Q: The target is a DUF1353 domain-containing protein from a Lentisphaerota bacterium.

Target sequence: MATWKYLLDGDLEHWIADEAAPRFSNPWLMIERDGDGTRIRVRAGYAWDGCTGAPDLPGTRQASCLHDAVYQFAEAIGAASGWSVRAVLRWGDQLFRERMQADGAARPVVWLYFLAVRLFGYAFHAAVRRLRAWRNR

Starting nanobody, numbered sequentially along the chain: QVQLQESGGGLVQAGGSLRLSCAASGISIDGNLAAWYRQTPGKQRERIAIIANPENTWYVDSVKGRFTISRDDAKNTMYLQMNSLIPEDTAVYYCNLNKKGGPLFEEFWGRGTQVTVSS

Backbone model:
Amino acid sequence: MATWKYLLDGDLEHWIADEAAPRFSNPWLMIERDGDGTRIRVRAGYAWDGCTGAPDLPGTRQASCLHDAVYQFAEAIGAASGWSVRAVLRWGDQLFRERMQADGAARPVVWLYFLAVRLFGYAFHAAVRRLRAWRNR
Amino acid sequence: QVQLQESGGGLVQAGGSLRLSCAASGISIDGNLAAWYRQTPGKQRERIAIIANPENTWYVDSVKGRFTISRDDAKNTMYLQMNSLIPEDTAVYYCNLNKKGGPLFEEFWGRGTQVTVSS
């Protein structure tokens, strides 16, 4: 039986002091301008499994939610914003690092997890797309 | 072909209870996020309950404590138990499944069932 590890009890919001972001909105994820920066919102009821392939260490859980949502919708974000999918995933990886820092994750955890997603995130995303294409044949 | 079919709606007096059912065919509810929405005329459809698994549920504040979402994977059916109903709960209720994990967001809707709560 497939189960989800986490489900958001309320909207998860994060603000970053950077206007360079792919604008996007659907019923689950919003990325919009807010003042001199960008507001990201993942809506209540969103489900995810934490940090895929790694422990859920202190300060990483909410960051992994933001990251999962950007990856989940990366193709749609690219289509809506004009950004390449690779650029969207890179932005999501940076958002992941930013949120772990804001949530007080230990510095070695932040950099190790950030490096992991930078090295393997695109390959993982591409593999998921390829597996689905094969299953739909 | 995916189909979601709601049942169990109707007229009930305030303070009463109803149990809505949503039977799925052409798709398994196992592995999907299952949800109930409601809509009153002239307003946008409102998400009111979500179940990911038996221990992970979410409710909008207006129904918390009164409504309970559940699922029976063996029967491929989800349920909404509605207790302590009030006239403000009058709406068309829709079941919803969405498939997480794809590059495109994909969701399926039932046709809706009317619930009317009289004072």

A: All structures and binding outcomes here are computed predictions, and none has been measured.

Q: What does N53F do in the nanobody's CDR2?

A: The mutant ranks worse, so the starting design remains the incumbent. Asn53 hydrogen-bonds to the backbone of the target's Trp4, which a phenylalanine side chain cannot do. With Phe53, the nanobody has no reliably predicted placement.

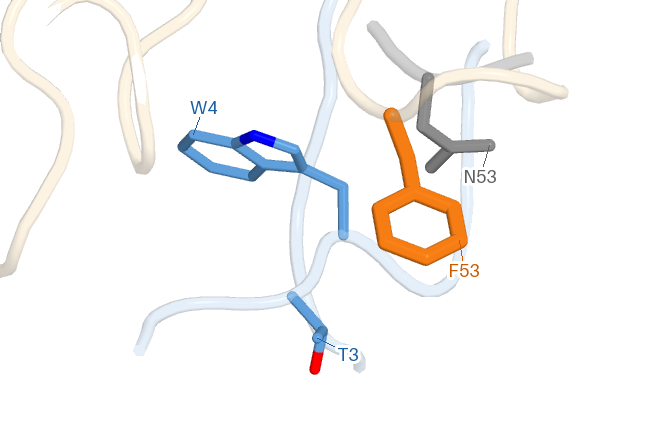
N53F beside target Thr3 and Trp4, with the old side chain gray, the new one orange and target residues blue. The close-ups each come from a single predicted structure, whose polar contacts are dashed; some don't hold up in repeat predictions, and the text doesn't count them.

Q: And G102P, in CDR3?

A: Predicted binding is improved, and this becomes the incumbent. Gly102 makes a backbone hydrogen bond to the target's Gln72, whereas proline packs against Gln72 and Asp68. The added contact and a stiffer loop may outweigh losing that bond and another between binder Trp58 and target Asp9.

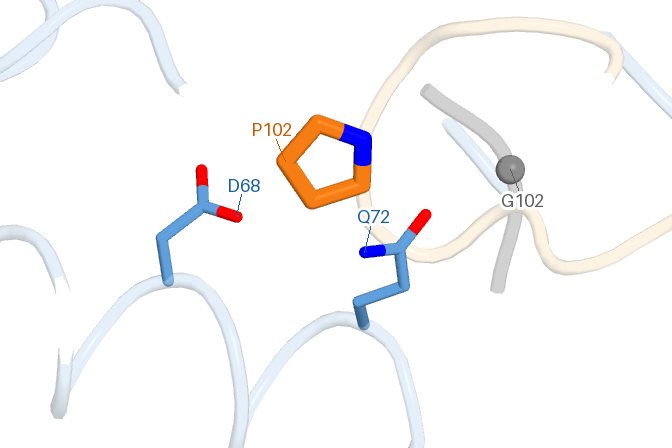
G102P near target Asp68 and Gln72, with the old binder laid onto the new pose.

Q: How does N56L fare in CDR2?

A: It comes out ahead in the prediction and is carried forward. Asn56 touches the target's Leu7 and hydrogen-bonds to the Trp4 backbone. Leucine gives up the bond but lies along Trp4, Lys5, Tyr6 and Leu7, suggesting that this stretch rewards nonpolar coverage. Binder Leu104 also gains a backbone hydrogen bond to target Gln72.

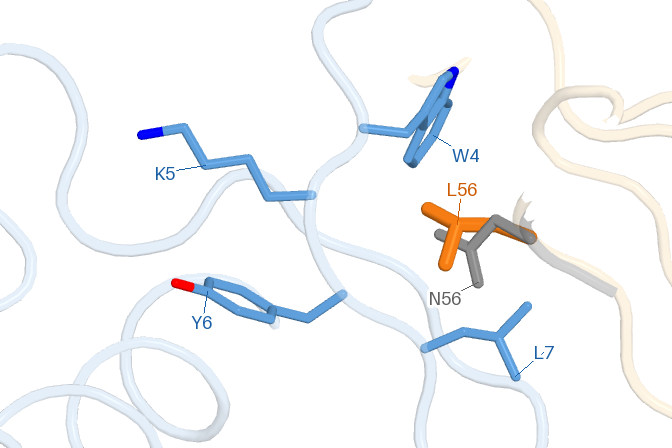
N56L beside target Trp4, Lys5, Tyr6 and Leu7.

Q: What about P103N, in CDR3?

A: This ranks worse than the incumbent. Pro103 makes backbone hydrogen bonds with the target's Ala74 and Glu75, and packs on them and on His125, Val128 and Arg129. Asparagine bonds to His125 and Arg132 instead but packs less widely, while binder Pro102 leaves target Tyr71 and Gln72. Proline's ring probably holds the loop in shape.

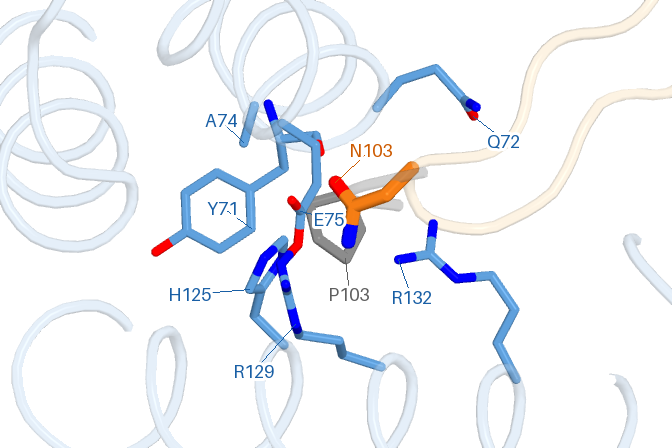
P103N among target residues including Ala74, Glu75, His125 and Arg132.

Q: What happens with F105L, further along CDR3?

A: Predicted binding is reduced. Phe105 rests against the target's Trp28, Gln72 and Phe73. The smaller leucine no longer reaches Trp28, and binder Pro102 loses Gln72. An aromatic ring seems better suited to spanning this aromatic patch.

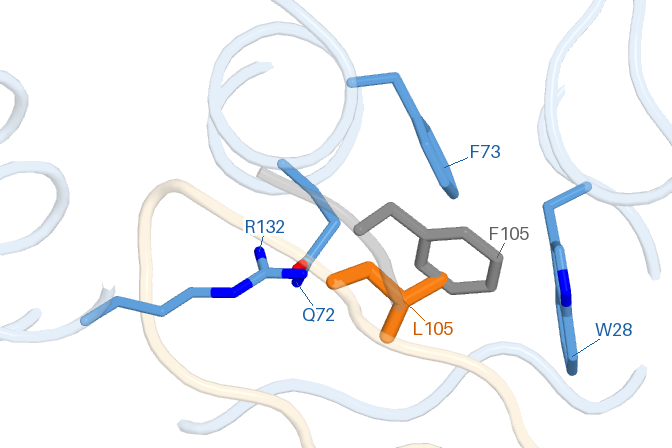
F105L near target Trp28, Gln72 and Phe73.

Q: And F105I?

A: It also falls behind in the prediction. Of phenylalanine's target partners, isoleucine keeps only Phe73, and binder Pro102 and Leu104 lose their hold on target Gln72. A new hydrogen bond from binder Glu106 to target Asn136 apparently cannot compensate.

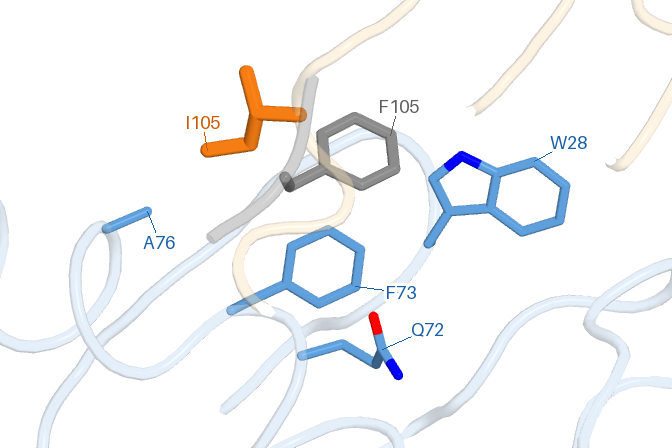
F105I near target Trp28, Gln72 and Phe73.

Q: Back in CDR2, what does L56W give?

A: The mutant ranks far worse. Leucine fits along the target from Trp4 to Leu7, but with tryptophan the prediction settles on no convincing complex. The large indole may be too bulky here.

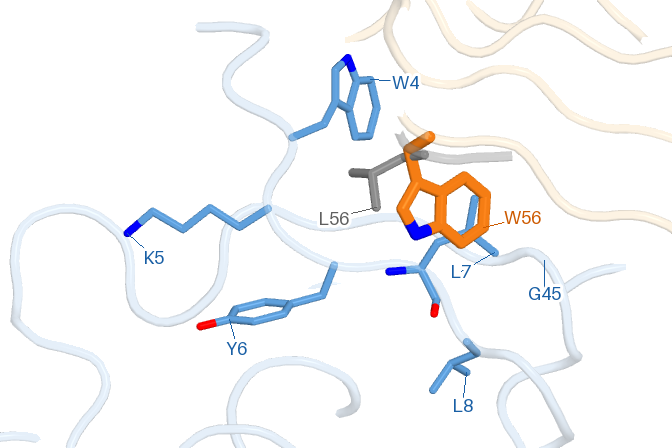
L56W near target Trp4 through Leu8, with the mutant laid onto the earlier design's pose.

Q: How about A52L, in the same loop?

A: Predicted binding is sharply reduced. Both alanine and leucine touch the target's Trp4, but binder Leu56 now loses Trp4, Lys5 and Tyr6. The longer side chain probably props CDR2 away from the target.

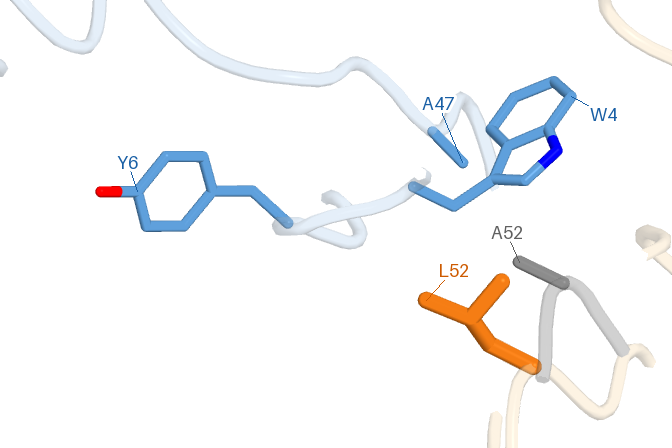
A52L near target Trp4, Tyr6 and Ala47.

Q: What does P103R do in CDR3?

A: It ranks worse. Arginine packs on the target's Tyr71, Phe124 and His125, but proline's backbone bonds to Ala74 and Glu75 disappear. Binder Pro102 again leaves target Tyr71 and Gln72, as it does with Asn103, which supports a shaping role for Pro103.

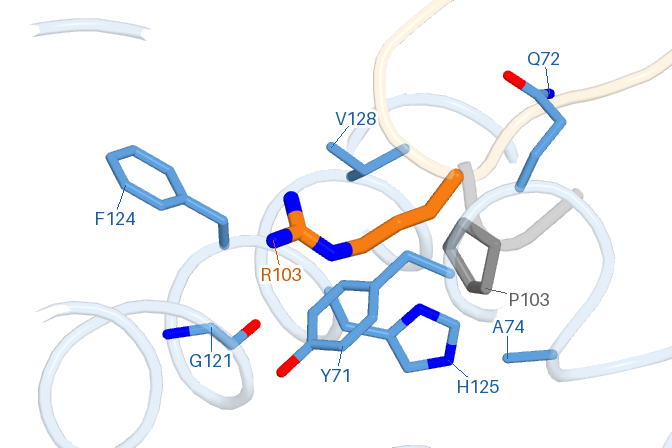
P103R among target residues including Tyr71, Ala74, Phe124 and His125.

Q: And E106N, also in CDR3?

A: The mutant comes out behind in the prediction. Glu106 forms a salt bridge with the target's Arg132, whereas the shorter, neutral asparagine finds no lasting partner. Binder Pro102 also loses target Tyr71 and Gln72, so the charge pair may help position the loop.

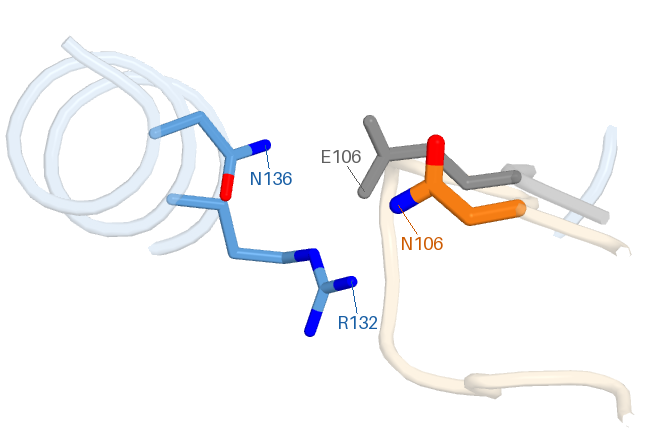
E106N near target Arg132 and Asn136.

Q: How does I50V fare in CDR2?

A: It ranks better and joins G102P and N56L in the incumbent. Isoleucine touches the target's Trp28 and Gly45, while valine touches only Gly45. The contacts do not explain the gain, though a smaller side chain might let the surfaces settle closer.

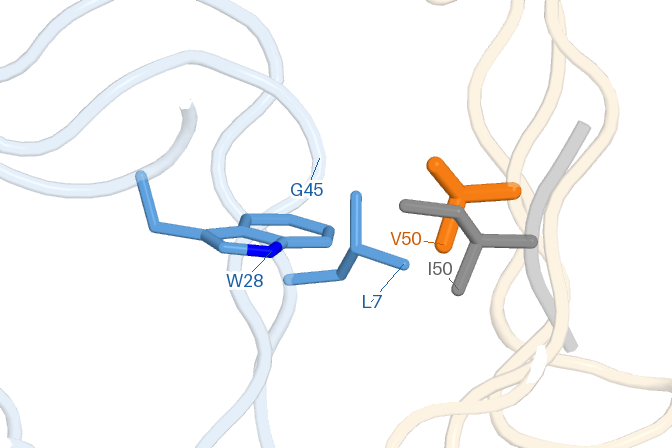
I50V near target Leu7, Trp28 and Gly45.

Q: What about L104Y, in CDR3?

A: Predicted binding is essentially unchanged, so Leu104 stays. Tyrosine keeps the backbone bond to the target's Gln72 and the packing on Glu75, adds contact with Val128, and hydrogen-bonds to Arg132. Binder Leu33 loses target Trp4, however, which may offset the additions.

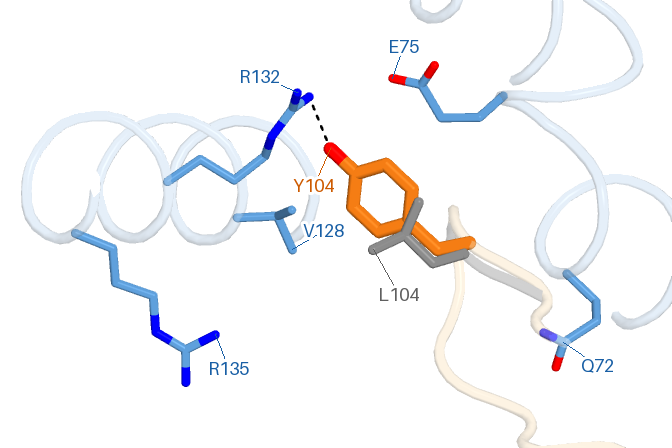
L104Y near target Gln72, Glu75, Val128 and Arg132.

Q: What comes of G101R, in the same loop?

A: It ranks about level with the incumbent and is not kept. Glycine and arginine both only graze the target's Gln72, so the long side chain seems to add little. Binder Leu104 gains a bond to the target's Gln72 backbone, while binder Pro102 loses target Tyr71.

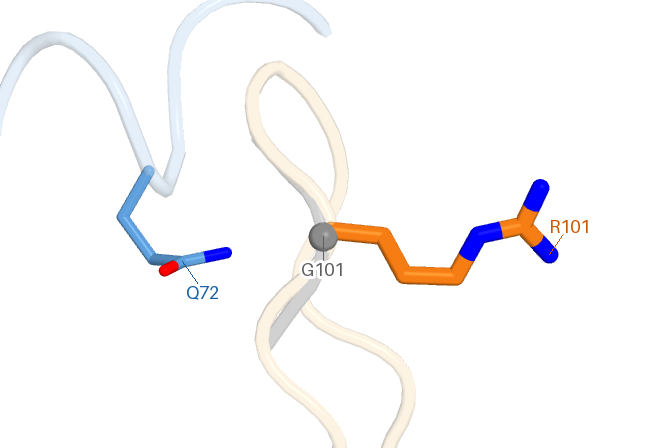
G101R beside target Gln72.

Q: And L56I, in CDR2?

A: Predicted binding is reduced. Isoleucine keeps the target's Lys5 and Leu7 but misses Trp4 and Tyr6, and binder Val50 loses target Gly45. Since the two side chains are isomers, branching nearer the backbone is the likely drawback.

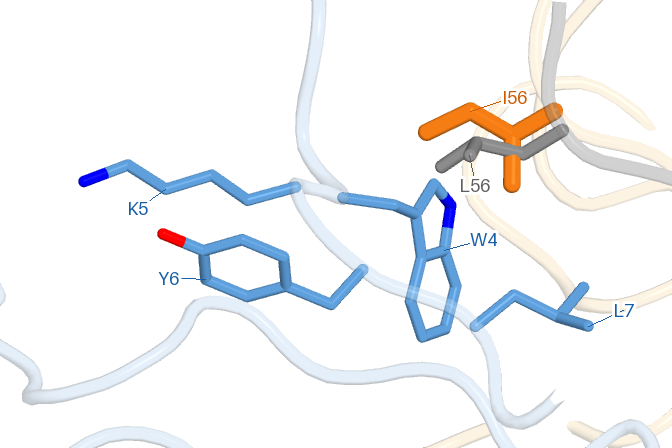
L56I beside target Trp4, Lys5, Tyr6 and Leu7.

Q: What does V50L do?

A: This mutant ranks worse. Leucine touches the target's Trp28 in place of Gly45. Binder Leu33 loses Trp28 while gaining target Ala47, and binder Pro103 separates from target Glu75. The extra bulk may shift how the whole nanobody sits.

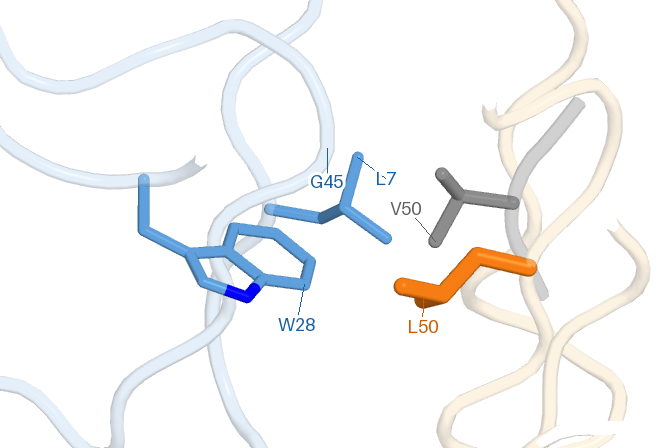
V50L near target Leu7, Trp28 and Gly45.

Q: How does F105L fare with Val50 in place?

A: Again it comes out behind in the prediction. Leucine keeps the target's Phe73 but loses Trp28 and Gln72, and binder Lys100 and Pro102 lose Gln72 too. The phenyl ring appears to support the neighboring CDR3 contacts.

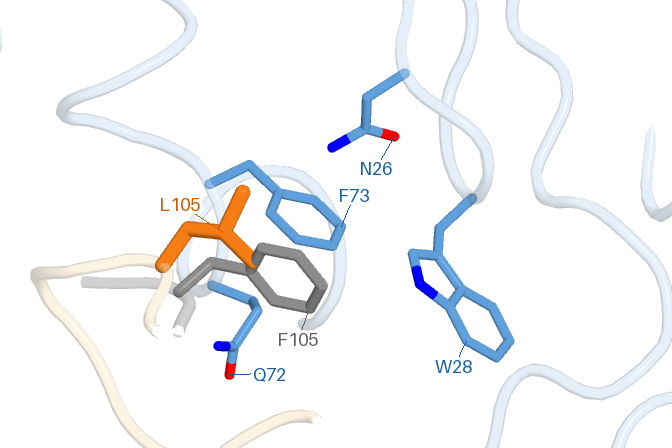
F105L near target Asn26, Trp28, Gln72 and Phe73.

Q: What about V50H, in CDR2?

A: It ranks far worse. Valine sits against the target's Gly45, but histidine yields no trustworthy docked arrangement. A larger, polar ring is probably hard to bury where even isoleucine and leucine trail valine.

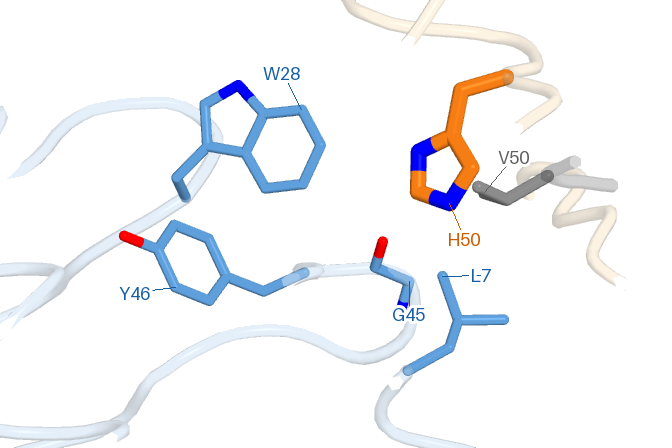
V50H near target Leu7, Trp28, Gly45 and Tyr46.

Q: And L56Y?

A: Predicted binding is greatly reduced. Tyrosine covers the same target stretch as leucine, Trp4 to Leu7, and adds a hydrogen bond to the Lys5 backbone. Binder Asp30 and Asn53 gain contacts near the target's N-terminus, while binder Leu33, Val50 and Pro102 lose target Trp4, Gly45 and Tyr71, respectively. The local contacts do not explain the drop, but the ring may displace the wider interface.

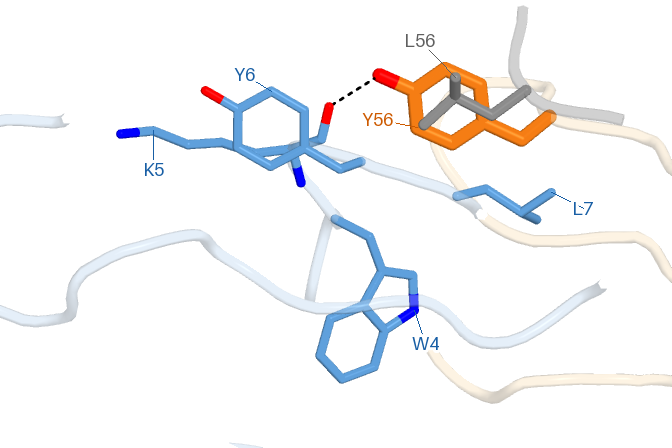
L56Y beside target Trp4, Lys5, Tyr6 and Leu7.

Q: Which design is best overall?

A: The one carrying I50V/N56L/G102P. It ranks far better than the start, though its predicted interface is only moderately confident.

Final sequence: QVQLQESGGGLVQAGGSLRLSCAASGISIDGNLAAWYRQTPGKQRERIAVIANPELTWYVDSVKGRFTISRDDAKNTMYLQMNSLIPEDTAVYYCNLNKKGPPLFEEFWGRGTQVTVSS

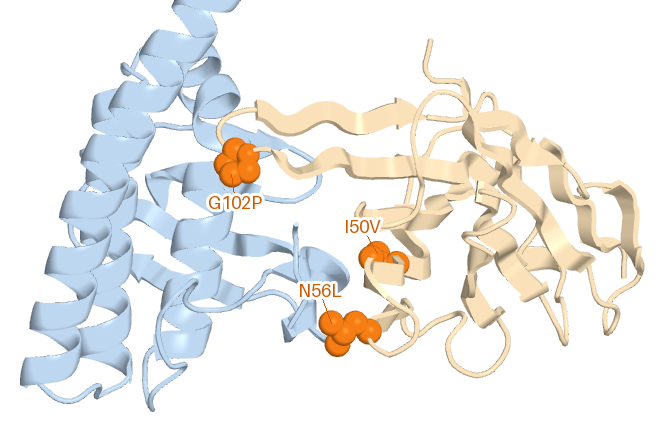
The final complex, target pale blue and binder pale orange, with side chains that differ from the start as orange spheres.

Q: What does this target want from a binder?

A: In CDR2, the predictions favor modest nonpolar side chains: Val50 against the target's Gly45, Ala52 against Trp4, and Leu56 along Trp4 to Leu7. They also prefer asparagine to phenylalanine at binder position 53.

In CDR3, they favor Pro102 and Pro103 against the target's helical surface around Tyr71 to Glu75 and Phe124, and aromatic Phe105 across target Trp28 and Phe73. Acidic Glu106 is preferred to asparagine, although its salt bridge is not among the final design's contacts. Binder positions 101 and 104 tolerate the larger residues tried, without predicted gain.

Several binder residues contribute in the model but are untested by mutation. Lys100 pairs with target Asp68, Arg47 and Trp58 hydrogen-bond to the target's backbone, and Leu33 and Asn98 rest on target Trp28.

The predictions disfavor extra bulk at binder positions 50 and 52, isoleucine or large aromatics at 56, asparagine or arginine at 103, and leucine or isoleucine at 105.